Scientist: What is the target here, and what does the binding site look like? These are the sequences I have.
Target: MNKLIILLIIILILSSCKEHSKTPKNTQNFTDNSTTHNEPTKIDDTNIKFNVLHKALQNTIEYLKRTRSNELQNNQENRYNQFFEWILKHPNKQKELANSFTTVYNFLQDKQKKNANNSNLNTYINNALTCQEHNSNPTLNKKLPEKCHKQYNSDSTYNTINFDLIAYFFKNMILVITTEPEINTNINEKIFNSLKAEFINTTITDSHINGLISRWQD
Starting design, a 91-residue minibinder: MFKEFEEALDEVLEENPEYPEDKKERLKELVKEILSHMSKDPEFLQDGEFYLKRAIKFLAEGKMTPEEAIKMLEEFLEYLKKVEEEEKKKQ

Predicted starting complex, target first:
Amino acid sequence: MNKLIILLIIILILSSCKEHSKTPKNTQNFTDNSTTHNEPTKIDDTNIKFNVLHKALQNTIEYLKRTRSNELQNNQENRYNQFFEWILKHPNKQKELANSFTTVYNFLQDKQKKNANNSNLNTYINNALTCQEHNSNPTLNKKLPEKCHKQYNSDSTYNTINFDLIAYFFKNMILVITTEPEINTNINEKIFNSLKAEFINTTITDSHINGLISRWQD
Amino acid sequence: MFKEFEEALDEVLEENPEYPEDKKERLKELVKEILSHMSKDPEFLQDGEFYLKRAIKFLAEGKMTPEEAIKMLEEFLEYLKKVEEEEKKKQ
Repeated sequence: MNKLIILLIIILILSSCKEHSKTPKNTQNFTDNSTTHNEPTKIDDTNIKFNVLHKALQNTIEYLKRTRSNELQNNQENRYNQFFEWILKHPNKQKELANSFTTVYNFLQDKQKKNANNSNLNTYINNALTCQEHNSNPTLNKKLPEKCHKQYNSDSTYNTINFDLIAYFFKNMILVITTEPEINTNINEKIFNSLKAEFINTTITDSHINGLISRWQD
Repeated sequence: MFKEFEEALDEVLEENPEYPEDKKERLKELVKEILSHMSKDPEFLQDGEFYLKRAIKFLAEGKMTPEEAIKMLEEFLEYLKKVEEEEKKKQ
């Protein structure tokens, strides 16, 4: 009994932090680089990735404003706005955040092209939020829009509700922004580092990014 | 799943004996009370999972102090109580 309970506790904790060492640790920084010297020009799409991320989060906060408690919703919006006012003044941090978002961006773009090729990525993400809003609102749940039945996964891990994996991921990123402890004066840099960590922790089985990528059923 | 949150917190607190005892007890109270509210609404279940996992994970990783975790969970509990109070007024 006690060994089984301890094992379950270890499994829960390992589900949060397990095997984070499976990501190859590129500990070498031979800095060769490299830059440079007659290399082919690479297209820098960090501005595109940052704009997709920013738009997705903006649409998510607008969705949250329409759903529950105005008091919690207003507090979330104020903290969100404070963070984005700050990061928009820091182009290098925008690039770092966009680069960390690459795995999510590529995953969602692949799914958008497979499931909604006649659309674009921003619309695909926003449709996921619209579908989740219908699932969350009793007065709207009478009939889901046709676009919701074919493009988006529900996660059967929660027996009581279906939810859209894209919407759930971005809702959790809003919560990362709005739940950073307010104890100190560098909250925006802590939020920035927390978002980067959430975008790159692909090896932790109970991470938010694995909640999107590993739960997806084609 | 609910037992798993309390058991995970207990493991983290056992691994951090230097935490003040009043903070350890407050964390246990908060987790238990939040769990008692989570069964009332499917969205509370999802949000509660986020807040409880974040608190326990960041405590375990040393990324959050007991004081920071307490403040975050207290703000969420206040939110849960407000939503429940508003729903009772609609009866």

Colleague: The target is an Mlp lipoprotein family protein from Borrelia, and the sequence may be only one domain of it. The site mixes helices and loops. It has greasy and aromatic patches (F163, Y168, L175, V176), positive charges at R68 and K171, and negative ones at E71, E180, E182 and D206. The minibinder meets it mainly with its third helix, with help from the fourth. Keep in mind that every structure and every outcome we discuss is computed; nothing has been measured.

Scientist: Start with two mutations on the binder's helix 3: Q to H at position 46 and E to D at position 49. Is predicted binding to the target enhanced by this pair?

Colleague: Yes, enhanced, according to the prediction. Q46 lies against the target's F163 and Y168, and H46 keeps both and adds Y158. E49 hydrogen-bonds to target Y158 and Y168. D49 keeps only the Y158 bond but also rests against that ring, while the binder's E43 picks up a hydrogen bond to Y168. An aromatic histidine probably suits this ring-rich patch better than glutamine, though the pair can't be separated and the whole pose shifts. Both mutations carry forward into the parent sequence.

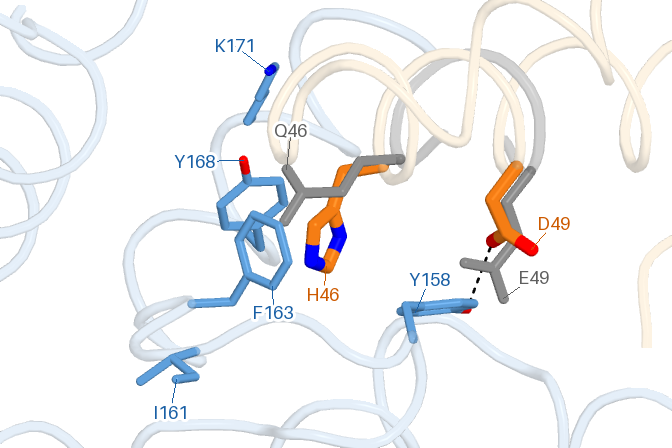
Close-up of Q to H at position 46 and E to D at position 49, with old side chains in gray, new ones in orange and target residues Y158, I161, F163, Y168 and K171 in blue. Dashes in these pictures mark polar contacts in a single prediction; only those that persist from model to model count as bonds in the text.

Scientist: Next, D to L at position 41, in the loop before helix 3, together with L to Y at position 45 on that helix. Tighter, looser, or the same?

Colleague: Looser, by prediction. D41 forms a salt bridge with the target's R68, and L45 sits against target Y158. Neither L41 nor Y45 holds a steady contact. Binder E43 also loses its contacts with S136, Y168 and K171, and a new contact from E68 to I183 doesn't make up for it. Leucine has no charge to offer R68, which is a likely part of the problem, but this design can't say how much Y45 adds. The parent sequence stays as it was.

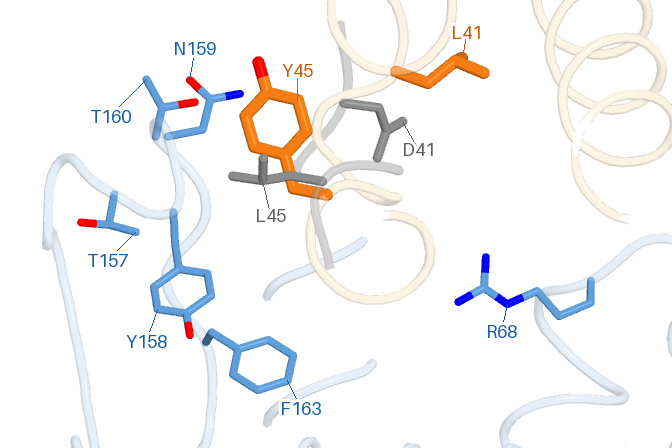
Close-up of L to Y at position 45 and D to L at position 41, with target residues R68, T157, Y158, N159, T160 and F163.

Scientist: Then take position 41 alone, D to N. Before I put it on the order sheet, does it hurt predicted binding?

Colleague: Yes, predicted binding suffers. N41 is close to aspartate in size and still polar, yet the salt bridge to target R68 is gone. E43 again loses S136, Y168 and K171, while the binder's K53 gains a contact with I13. Since this mutation stands alone, it points to the negative charge at 41 as the feature that matters opposite R68. D41 stays.

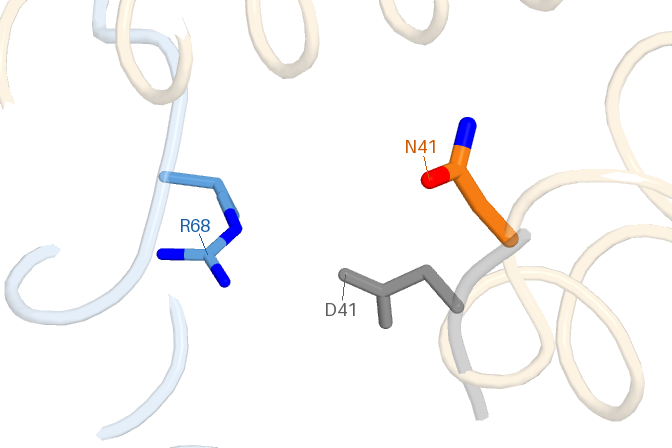
Close-up of D to N at position 41, with target residue R68.

Scientist: Now K to R at position 53, farther along helix 3. Is complex formation favoured or disfavoured?

Colleague: Disfavoured, in the model. K53 makes a salt bridge with the target's D206, and R53 makes no steady contact at all. The positive charge is kept, so charge alone doesn't explain the loss. Arginine's larger head group may simply fit less well here. K53 is retained.

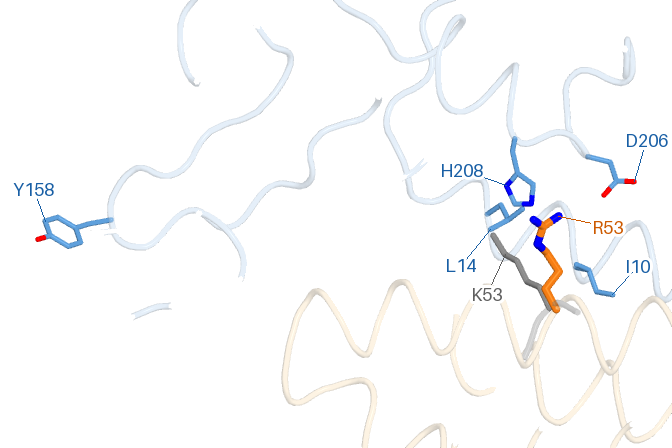
Close-up of K to R at position 53, with target residues I10, L14, Y158, D206 and H208.

Scientist: What about removing that charge, with K to A at position 53, plus K to V at position 82 on helix 4? Is predicted binding enhanced?

Colleague: No, it is strongly diminished in the prediction. A53 loses the D206 salt bridge and only grazes target I10. K82 has just a marginal contact with E71, and V82 has a similarly marginal one with N70. E43, L45 and D49 all lose contacts with the target's tyrosines. Both mutations take a positive charge away from near an acidic target residue, which may be why the pair does so badly, but their shares can't be told apart. Neither is kept.

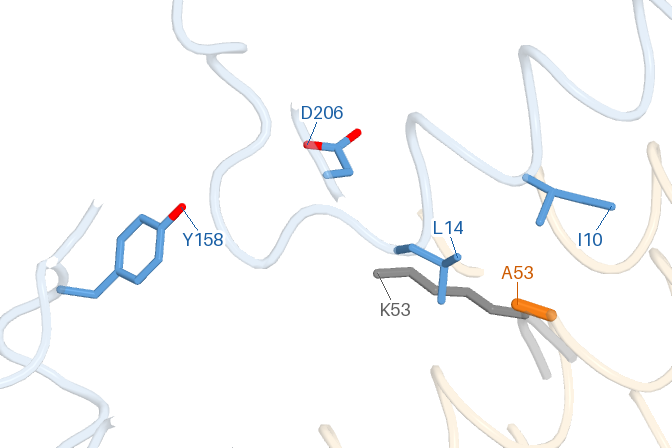
Close-up of K to A at position 53, with target residues I10, L14, Y158 and D206.

Scientist: Back to position 46, in the parent sequence's histidine: H to E. Your verdict?

Colleague: Much looser, by prediction. H46 touches target Y158, F163 and Y168. E46 keeps only Y168 and adds a hydrogen bond to N172, while E43 loses its salt bridge with K171. A charged, non-aromatic side chain is probably a poor match for that cluster of rings, and one new hydrogen bond doesn't rescue it. H46 stays.

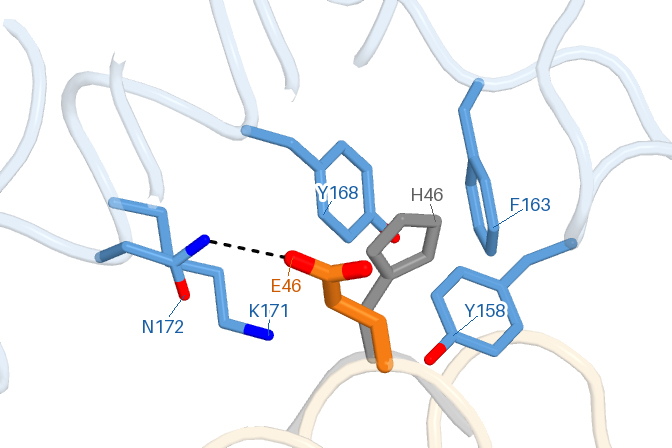
Close-up of H to E at position 46, with target residues Y158, F163, Y168, K171 and N172.

Scientist: Another pair on helix 3: P to D at position 42 and K to L at position 53. Does it hurt predicted binding?

Colleague: Yes, it is expected to bind less well. P42 has only slight contact with target T160 and F163, and D42 has none that lasts. L53 swaps the D206 salt bridge for a greasy contact with I10. E43 loses S136, Y168 and K171 as the pose shifts. The I10 contact apparently doesn't repay the lost charge pairing, although D42 may share the blame. The parent sequence is unchanged.

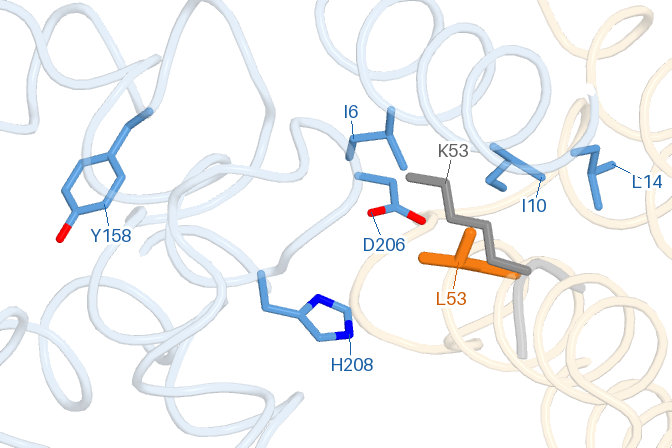
Close-up of K to L at position 53, with target residues I6, I10, L14, Y158, D206 and H208.

Scientist: R to L at position 54, right next door. Favoured or disfavoured?

Colleague: Strongly disfavoured, in the prediction. R54 does several jobs at once: its side chain hydrogen-bonds to T179 and to the backbone of V176, lies against T179, and forms a salt bridge with E180. For L54 the model settles on no reliable placement, so its contacts can't be read. Leucine can neither pair with E180 nor make those hydrogen bonds, which is a plausible reason for so large a drop. R54 stays.

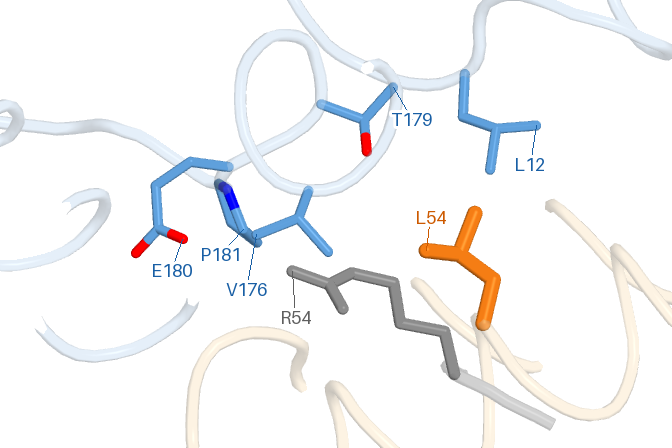
Close-up of R to L at position 54, with target residues L12, V176, T179, E180 and P181.

Scientist: Something subtler: F to Y at position 44, also on helix 3. Is predicted binding enhanced?

Colleague: No, diminished, the model says. Neither F44 nor Y44 holds a steady target contact in this comparison. The one listed change is elsewhere, where D49 loses its hydrogen bond to target Y158. The contacts don't really explain the result. F44 is kept.

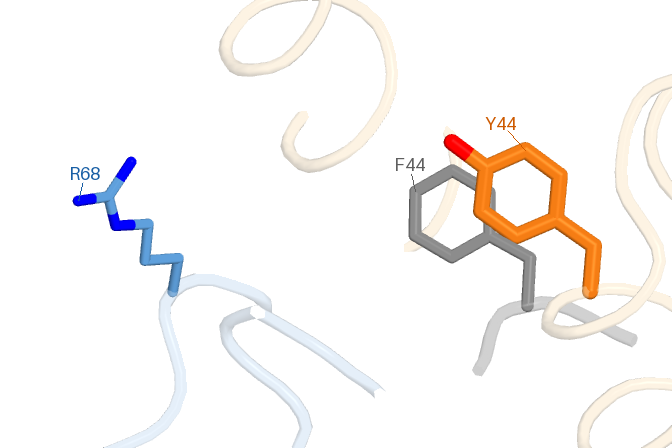
Close-up of F to Y at position 44, with target residue R68.

Scientist: The same swap at position 50, F to Y, together with P to L at position 42. Tighter or looser?

Colleague: Far looser, as predicted. F50 is buried against target N172, L175, V176 and H208. With the two mutations the model finds no dependable pose, so the new side chains can't be interpreted. Tyrosine's extra hydroxyl may be unwelcome beside L175 and V176, but L42 came along too and could be responsible. Both are dropped.

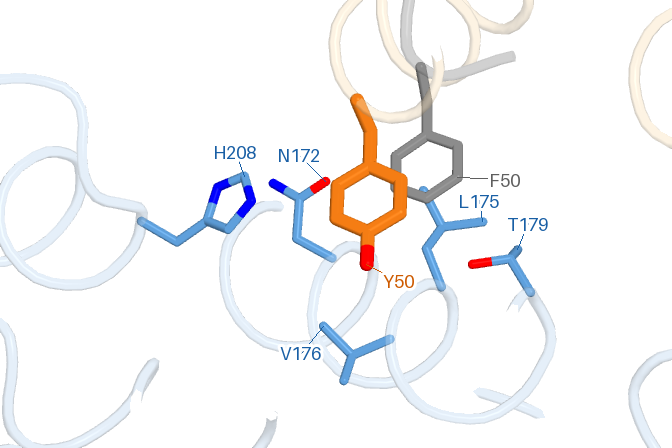
Close-up of F to Y at position 50, with target residues N172, L175, V176, T179 and H208.

Scientist: Two charge changes now: E to K at position 25 on helix 2, and E to Q at position 68 on helix 4. Do they hurt predicted binding?

Colleague: No, the prediction is that they help. Position 25 has no steady target contact before or after. E68 lightly touches the target's E182, and Q68 touches E182 and I183 just as lightly. Removing a negative charge beside E182 may ease some repulsion. The gain comes even though L45 and D49 lose their contacts with Y158, and K25's share is unknown. Both mutations join the parent sequence.

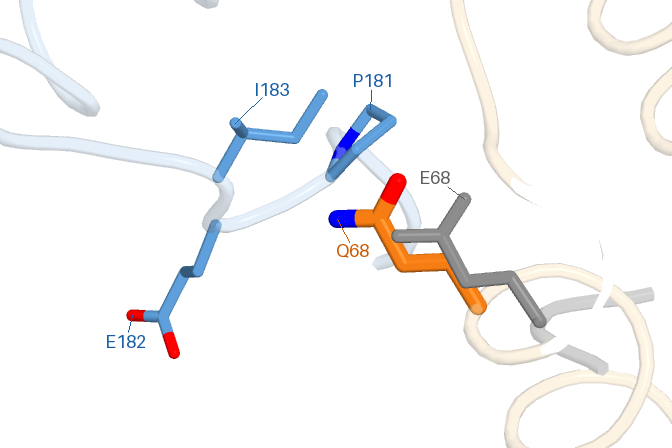
Close-up of E to Q at position 68, with target residues P181, E182 and I183.

Scientist: Position 42 by itself this time, P to A. Is complex formation favoured?

Colleague: Favoured, by prediction. P42 only brushes target I161 and F163, whereas A42 settles firmly against F163 as the pose shifts. A small, nonpolar side chain seems to suit the space beside that ring. This mutation stands alone, so the predicted gain belongs to it. A42 is carried forward.

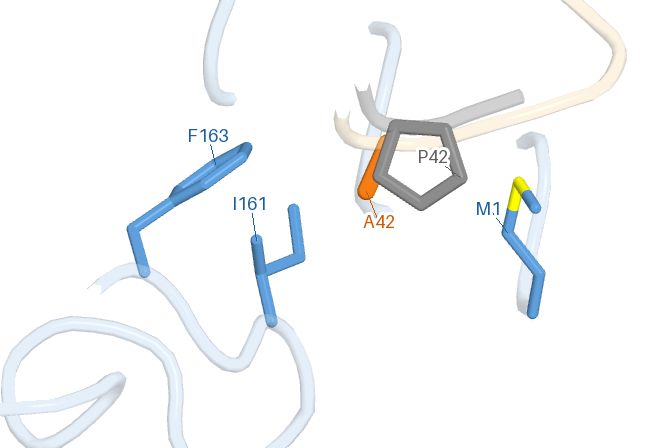
Close-up of P to A at position 42, with target residues M1, I161 and F163.

Scientist: F to Y at position 50 again, now with K to R at position 40, at the end of helix 2. Is predicted binding enhanced?

Colleague: No, it is greatly diminished in the model. K40 has no steady target contact, while F50 still packs against N172, L175, V176 and H208. Once more the model offers no trustworthy pose for the new side chains. K to R keeps the charge at a position without contacts, so suspicion falls on Y50, but it has never been tried alone. The parent sequence holds.

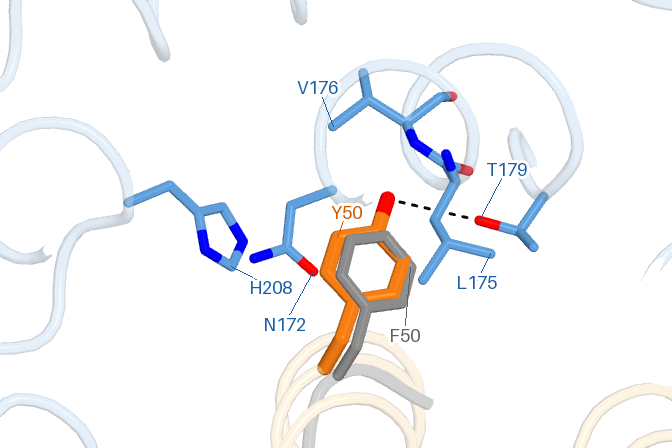
Close-up of F to Y at position 50, with target residues N172, L175, V176, T179 and H208.

Scientist: An aromatic at position 53, then: K to Y, with E to D at position 75 on helix 4. Your verdict?

Colleague: Looser, by prediction. In the current parent sequence K53 only lightly touches D206, and Y53 moves onto target L8 instead. E75 rests against N74, while D75 makes a hydrogen bond to Q73 through its own backbone. Losing the positive charge near D206 may matter, but the pose shifts and the two effects can't be split. Neither is adopted.

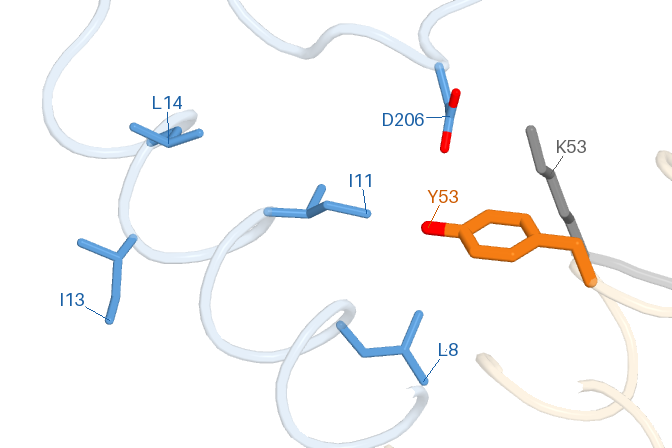
Close-up of K to Y at position 53, with target residues L8, I11, I13, L14 and D206.

Scientist: And F to Y at position 44 with K to A at position 53? Does that pair hurt?

Colleague: Yes, predicted binding suffers badly. F44 now lies against target R68, and Y44 loses that contact. A53 loses the light touch on D206. D41 also drops its salt bridge with R68, and K82 its contact with S69. E43 regains K171 and D49 regains Y158, yet the design still falls far short. Weaker contact around R68 is a reasonable suspect, with the shares unresolved. The parent sequence stands.

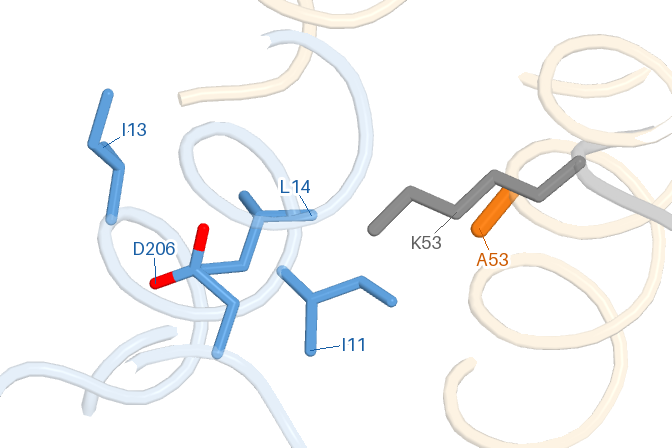
Close-up of K to A at position 53, with target residues I11, I13, L14 and D206.

Scientist: So which design comes out on top?

Colleague: The parent sequence with A42 in place. It differs from the start by K25, A42, H46, D49 and Q68, and is predicted to bind far better than the start.
Final design: MFKEFEEALDEVLEENPEYPEDKKKRLKELVKEILSHMSKDAEFLHDGDFYLKRAIKFLAEGKMTPEQAIKMLEEFLEYLKKVEEEEKKKQ

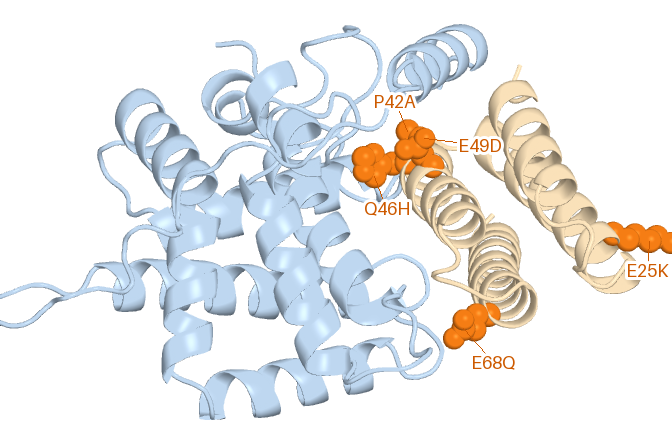
The whole final complex, with the target in pale blue, the binder in pale orange and the side chains that differ from the start as orange spheres.

Scientist: What does this target want from a binder, then?

Colleague: The predictions favor a third helix that matches the site's chemistry position by position. Near R68 they want a negative charge at 41, where even asparagine falls short. At 54 they want arginine, to reach T179, E180 and the backbone of V176. At 46 an aromatic histidine is preferred over glutamate among F163, Y168 and their neighbors, and at 42 small, nonpolar alanine is preferred over proline.

Phenylalanine looks best at 50, against L175 and V176, though tyrosine was only tried there in pairs. It is also preferred at 44, for reasons the contacts leave unclear. Lysine at 53 outranks every design that replaces it; only arginine was tested alone, so the case against alanine, leucine and tyrosine is less certain. On helix 4, an uncharged glutamine at 68 may sit more easily near E182.

What to avoid, on these predictions, is giving up the charges at 41 and 54, or placing an acid among the rings at 46. Whether any of these designs truly binds is still unknown.